# Reading the interface between a minibinder and ClpS

The target is ClpS from Rhizobiaceae, an adapter protein that delivers substrates to the ATP-dependent Clp protease. The site considered here is formed by helices and neighboring loops, and it presents both hydrophobic and charged side chains. Nothing below is measured: every structure and every outcome is a computed prediction.

Target sequence: MGNDDVTLTPKTITKPKLERPKLYKVILVNDDYTPREFVVLVLKAVFSMNEDASQRVMITAHKMGTCVVVVCARDIAETKAKEATDLAKEAGFPLLFQTEPEE

Starting binder sequence: MSEEEKEKEYKKLLRILDKIRKKYLKILIKYFKEYRVASKNAKGDKDGEKVDRKYFGILDNEIDKFHAAVNKEEEKFRKAVA

Predicted starting complex, target first:
């Protein structure tokens, strides 16, 4: 799942060429209940991260409280955050991924 | 191709991807839960390492299949709307 499909939308008709798409962060929020191995699984499956990158993101969130996972177009960020959070909910864990605008 | 036709193809893609995601995420949860039981019951470090290799091998393979299925459908879409 490495592709960004936002480029396939026909958004050029009504907007000035100088406007840029607003980018959004997907943020992993640390919790004390979700197993580390599950966090790594979610990062691999939903965000297409390799083992080493997934471990680094999981550890950073553990140490810092949160970690930015990816910065992308709004619709992709919201979709991936919801997918990851829903996967965790289905598995019985409170793991949370949030979105917020990048400055 | 008209913008209406491109939108129709995109909505079709979204439906297909939703089905693929539902299928594979259920599979991943199933194996992860099995892994947790096996890991809890493992006897010593060597047995635990064997359990890890087995289940993360299975999980990585299913993740690869999931990404391949998604990539295949996305490529079909790109060709259809080119």
């Amino acid at each position: 799942m490495g592709n960004d499909d936002v480029t396939l939308t026909p958004k050029t008709i009504t907007k000035p060429k100088l406007e840029r798409p607003k980018l959004y962060k997907v943020i992993l929020v640390n919790d004390d209940y979700t197993p580390r191995e599950f966090v790594v699984l979610v990062l691999k499956a939903v965000f297409s991260m390799n083992e080493d990158a997934s471990q680094r993101v999981m550890i950073t969130a553990h140490k810092m409280g949160t970690c930015v996972v990816v910065v992308c177009a709004r619709d992709i960020a919201e979709t991936k955050a919801k997918e990851a959070t829903d996967l965790a909910k289905e598995a019985g864990f409170p793991l949370l991924f949030q979105t917020e605008p990048e400055e | 191709m008209s913008e209406e036709e491109k939108e129709k193809e995109y909505k079709k893609l979204l439906r297909i991807l939703d089905k693929i995601r539902k299928k594979y995420l259920k599979i991943l949860i199933k194996y992860f839960k099995e892994y947790r039981v096996a890991s809890k019951n493992a006897k010593g470090d060597k047995d635990g390492e064997k359990v890890d290799r087995k289940y993360f091998g299975i999980l990585d393979n299913e993740i690869d299949k999931f990404h391949a299925a998604v990539n295949k459908e996305e490529e079909k879409f790109r060709k259809a709307v080119a």

The binder has 82 residues and meets ClpS with two helices. Helix 1 runs past target Glu83, Leu87, Glu90, Ala91 and Phe93 and reaches the region around target Phe38. Helix 2 lies along target Glu37, Leu41, Lys44, Ala45 and Ser48. Each step makes one mutation in the working design, meaning the best binder so far, and is judged against it.

## The middle of the interface and its charged edges

The first step is L28E. Binder Leu28, on helix 1, only grazes target Leu41 and Ala45. Against the target, the L28E form is predicted to perform far worse than the working design. No reliable bound arrangement emerges for it. A likely reason is that a carboxylate beside a hydrophobic surface gives up water without finding a polar partner, so even a lightly engaged position can be sensitive to charge. Leu28 stays.

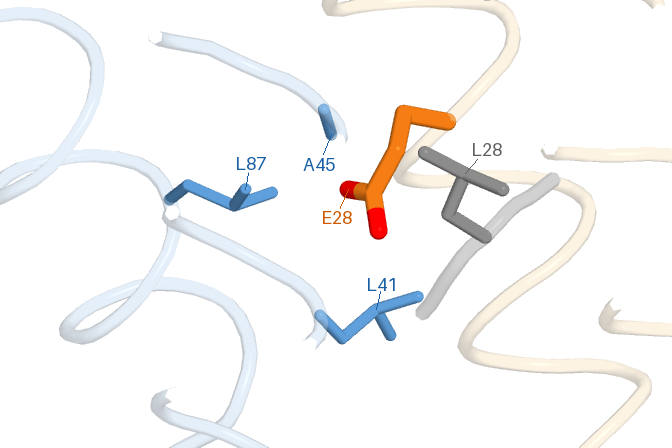
L28E beside target Leu41, Ala45 and Leu87, with the old side chain in gray, the new one in orange and the target residues in blue. The close-ups each come from a single predicted structure, whose polar contacts are dashed; the text goes by what most predictions agree on, which may be fewer bonds.

On helix 2, D60N alters an aspartate that forms a salt bridge with target Lys44. Compared with the working design, D60N produces roughly equivalent predicted binding. The binder repositions, and its Asn60 makes a hydrogen bond to the same lysine. A neutral amide of similar length can apparently stand in for the charge. With no gain, Asp60 is retained.

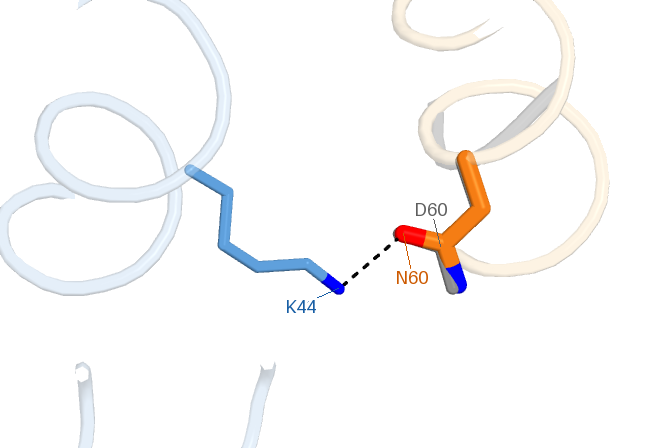
D60N shown with target Lys44.

R21A shortens a helix 1 arginine that rests against target Glu83 and forms a salt bridge with it. Introduced into the working design, R21A produces a large loss in predicted binding. The variant cannot be placed on ClpS with confidence. Alanine has neither the reach nor the charge of arginine, and either loss could matter. Arg21 stays.

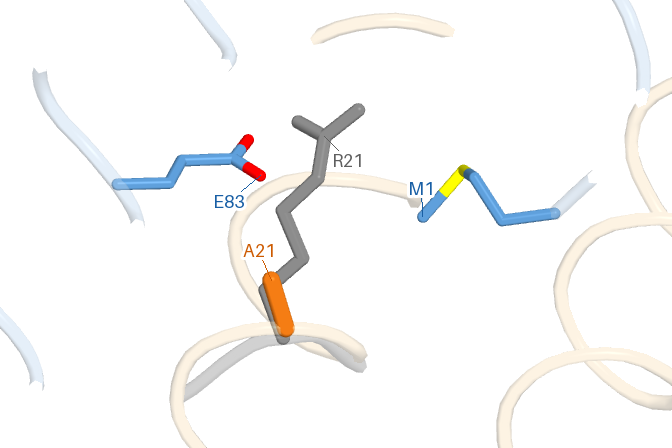
R21A, with the variant laid onto the earlier design's pose, near target Met1 and Glu83.

I63A trims a helix 2 isoleucine nestled among target Leu41, Lys44 and Ala45. With I63A, the binder is expected to bind much less tightly. Its position on the target becomes uncertain. A methyl group probably leaves unfilled the space that isoleucine occupies against the target helix, so Ile63 is kept.

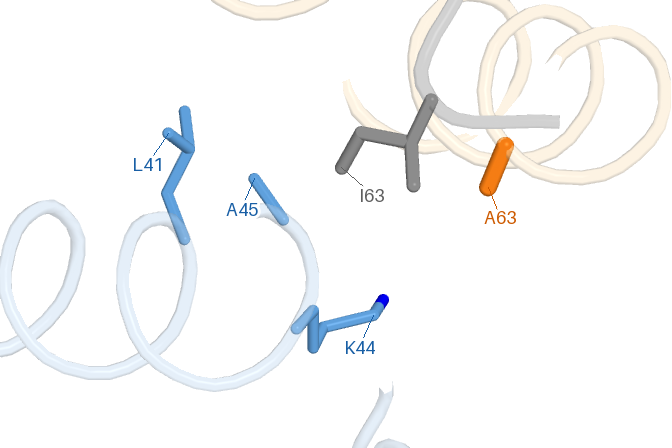
I63A among target Leu41, Lys44 and Ala45.

## Facing target Leu87 and Lys44

I29M changes a helix 1 isoleucine that touches target Leu87, Glu90 and Ala91. The I29M form is predicted to perform worse than the working design. The binder settles differently, with Met29 keeping target Leu87 and Ala91, reaching Phe38 and leaving Glu90. The flexible methionine may fit this surface less snugly than the branched isoleucine, which is retained.

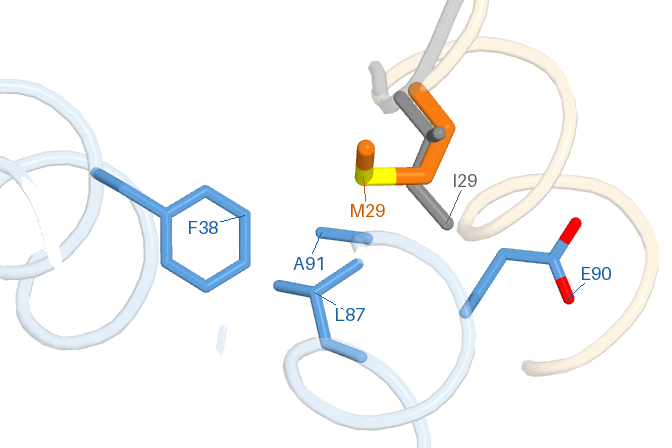
I29M with target Phe38, Leu87, Glu90 and Ala91.

I29R replaces the same isoleucine, again starting from its contacts with target Leu87, Glu90 and Ala91. Compared with the working design, I29R produces about the same computed binding. Arg29 only brushes target Leu87 and Glu90, and the binder moves. Binder Tyr24 gains a hydrogen bond to the backbone of target Ala45, and binder Leu28 meets target Leu87.

Meanwhile, binder Leu25 leaves target Leu87, binder Phe32 leaves target Glu37 and Leu41, and binder Arg21 approaches the like charge of target Lys80. The tie plausibly reflects gains and losses canceling across a rearranged interface. Ile29 stays.

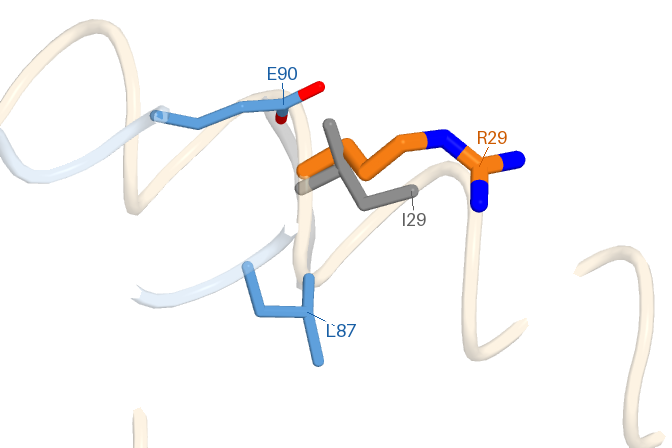
I29R, with the old binder laid onto the new pose, beside target Leu87 and Glu90.

D60S returns to the binder aspartate paired with target Lys44. Introduced into the working design, D60S produces a large predicted loss in binding. No dependable model of the complex results. Since asparagine is tolerated here, the missing charge alone is an unlikely cause, and serine may simply be too short to engage the lysine. Asp60 remains.

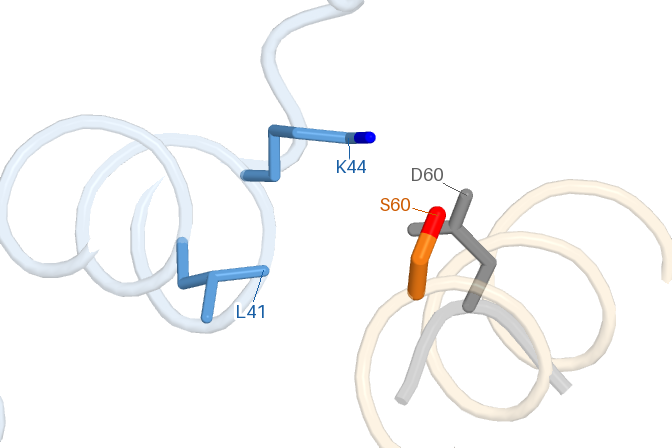
D60S near target Leu41 and Lys44.

## The loop at target Phe93

R36M changes a helix 1 arginine that lies against target Phe93. With R36M, the binder is expected to bind much more tightly. Met36 touches the same ring, while the binder adjusts its seating so that its Leu28 presses on target Leu41 and its His67 on target Ala45. Methionine probably suits the aromatic ring because it offers a pliable nonpolar surface with no charge to keep solvated. The added packing elsewhere may also contribute. R36M joins the working design.

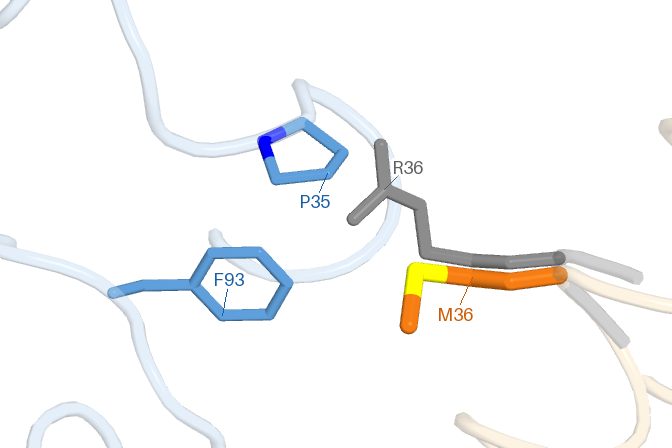
R36M beside target Pro35 and Phe93.

## The C-terminal end of helix 2

R78E reverses the charge of a binder arginine that has no lasting contact with ClpS. The R78E form is predicted to perform on a par with the working design. Glu78 finds no stable partner either, which suggests that charge here matters little to the interface. The mutation is not carried forward.

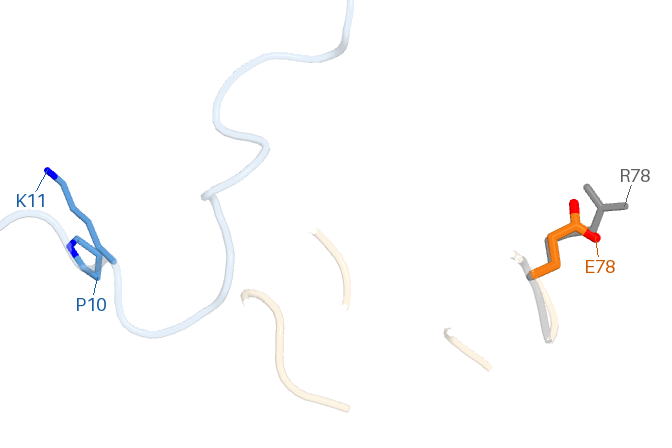
R78E shown with target Pro10 and Lys11.

One helical turn earlier, E74W replaces a binder glutamate that also lacks a persistent target contact. Compared with the working design, E74W produces essentially equivalent predicted binding. The tryptophan does not settle against ClpS. A large hydrophobic ring presumably helps only when it has a surface to cover, and Glu74 stays.

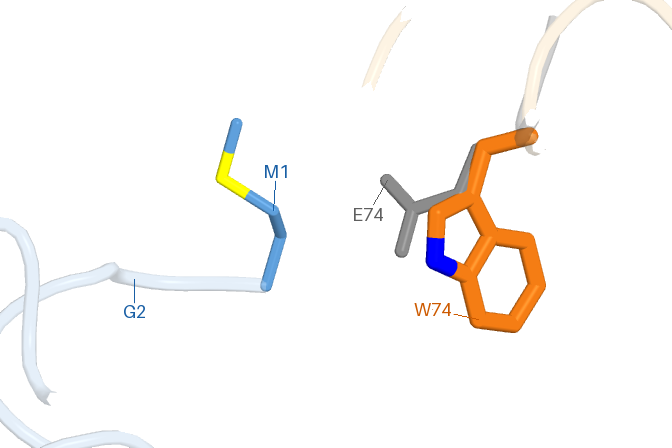
E74W shown with target Met1 and Gly2.

## The hydrophobic face of helix 1

L25Y exchanges a binder leucine that leans on target Leu87. Introduced into the working design, L25Y produces a gain in predicted binding. Tyr25 has the same partner, so the contacts alone do not explain the improvement, although the larger side chain may cover that leucine more fully. The working design now carries R36M+L25Y.

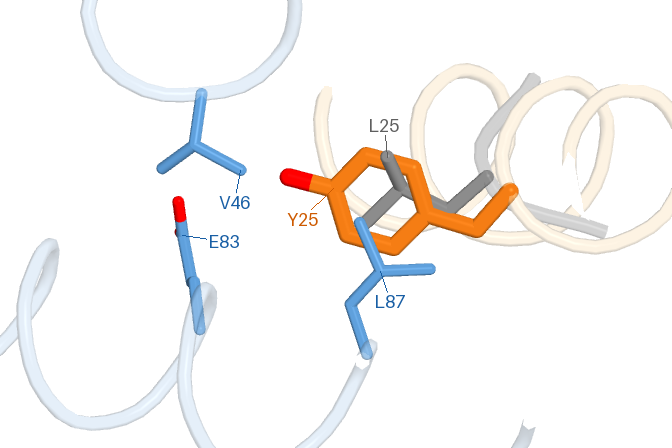
L25Y with target Val46, Glu83 and Leu87.

I29W puts tryptophan in place of the binder isoleucine seated on target Leu87, Glu90 and Ala91. With I29W, the binder is expected to bind far less tightly. Trp29 touches target Ala91 and Phe93, while binder Phe32 loses target Phe93 and binder Lys33 loses target Ala91. The bulky indole seems to displace its neighbors while abandoning part of the surface that isoleucine covers. Ile29 is kept.

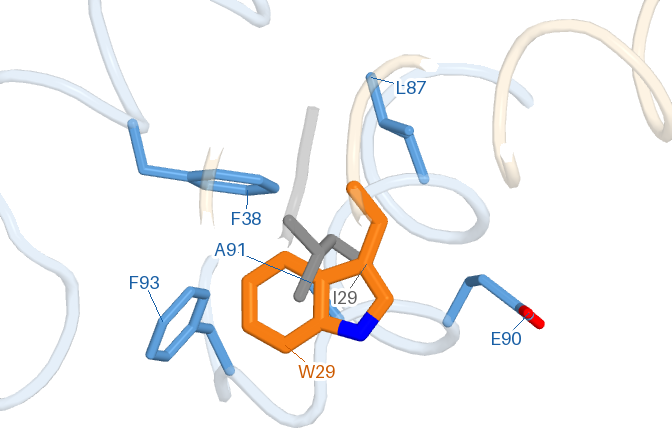
I29W among target Phe38, Leu87, Glu90, Ala91 and Phe93.

F32L alters the binder phenylalanine surrounded by target Pro35, Glu37, Phe38, Leu41 and Phe93. Against the target, the F32L form is predicted to perform far worse than the working design. Leu32 retains only target Phe38 and Leu41, and binder Tyr35 parts from target Glu37. Leucine is hydrophobic too, but it probably cannot span this patch as a flat ring does. Phe32 stays.

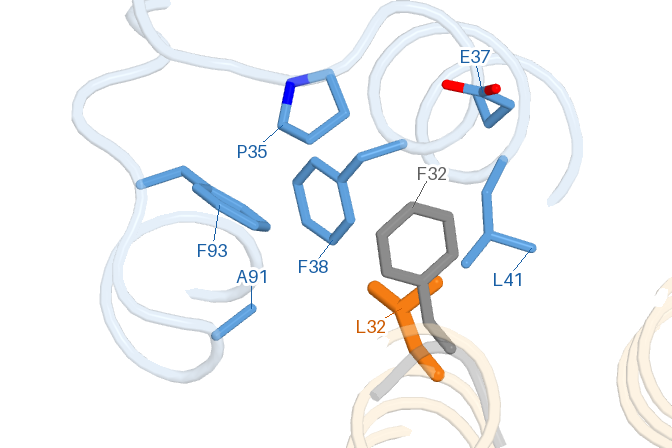
F32L with target Pro35, Glu37, Phe38, Leu41, Ala91 and Phe93.

## The middle of helix 2

L59F enlarges a binder leucine that sits against target Leu41. Compared with the working design, L59F produces much the same computed binding. Phe59 keeps that contact, while binder Lys33 loses touch with target Ala91. The ring reaches no new partner, so leucine appears sufficient and is retained.

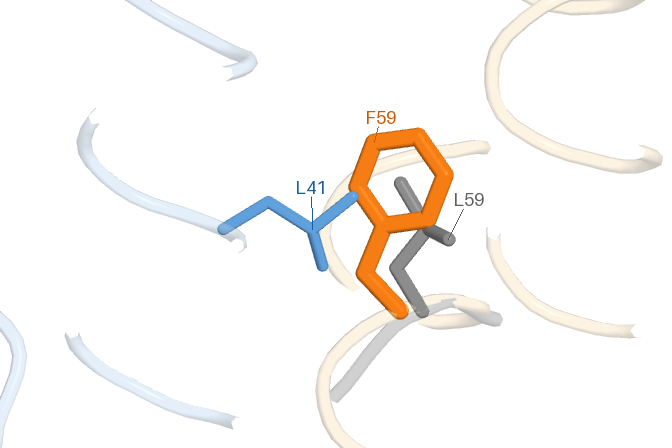
L59F beside target Leu41.

G57K adds a side chain at a binder glycine with no consistent target contact. Introduced into the working design, G57K produces no net change in predicted binding. Lys57 does not engage ClpS either. Lysine generally favors a helix more than glycine does, but no such benefit shows in this comparison. Gly57 remains.

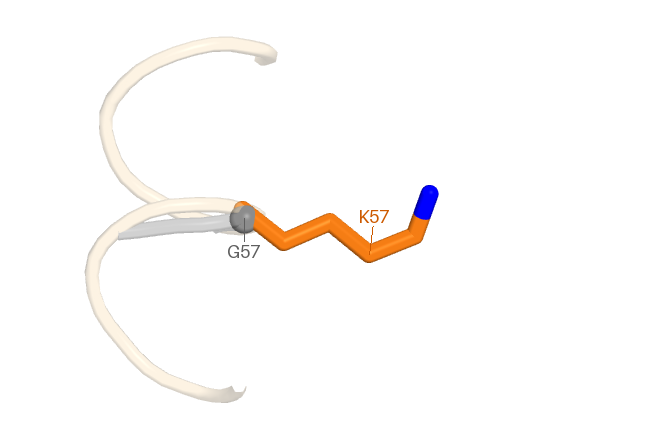
G57K, with no target residue close enough to be drawn.

## Around target Leu87 and Glu90

Y25R replaces the binder tyrosine resting on target Leu87. With Y25R, the binder is expected to bind about as tightly as the working design. Arg25 lies along target Asp86, Leu87 and Glu90 and forms a salt bridge with Glu90. Its hydrocarbon stem and charged tip may together make up for the lost ring. Tyr25 is kept.

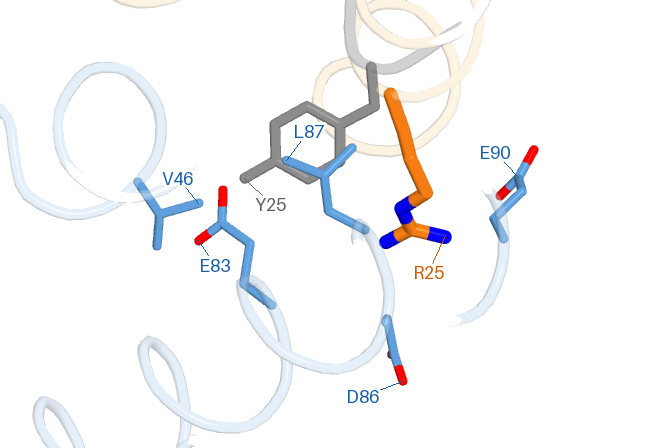
Y25R with target Val46, Glu83, Asp86, Leu87 and Glu90.

## The interface as a whole

The best design in the series carries L25Y+R36M. It is predicted to bind far better than the starting binder, and its interface is modelled with confidence.

Final binder sequence: MSEEEKEKEYKKLLRILDKIRKKYYKILIKYFKEYMVASKNAKGDKDGEKVDRKYFGILDNEIDKFHAAVNKEEEKFRKAVA

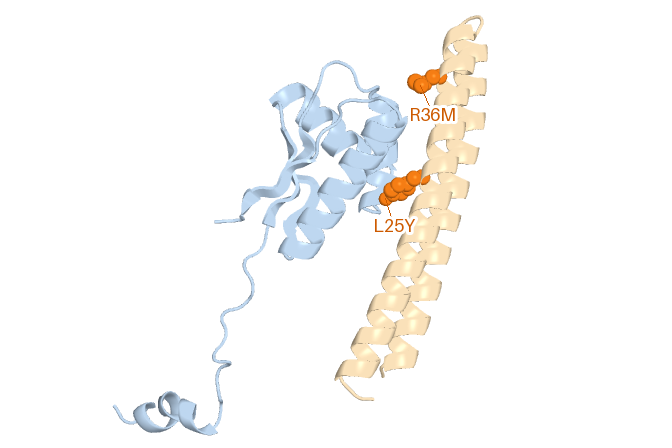
The whole final complex, with the target in pale blue, the binder in pale orange and the side chains that differ from the start as orange spheres.

The predictions favor a closely fitted hydrophobic center. On the binder, that means an aromatic ring at position 32 for the patch around target Phe38, methionine over arginine at 36 against target Phe93, and the bulk of isoleucine at 63 against target Leu41, Lys44 and Ala45. Leucine serves at binder positions 28 and 59, with phenylalanine comparable at 59. Isoleucine suits binder position 29, where arginine draws level in a rearranged interface. At binder position 25, tyrosine is preferred to leucine, and arginine does about as well as tyrosine.

At the edges, the predictions favor polar side chains that reach their partners: binder Arg21 for target Glu83, and aspartate or asparagine at binder position 60 for target Lys44. The mutations tried at binder positions 57, 74 and 78 make little predicted difference. The binder changes to avoid, on these predictions, are glutamate at 28, methionine and especially tryptophan at 29, and smaller side chains at 21, 32, 60 or 63.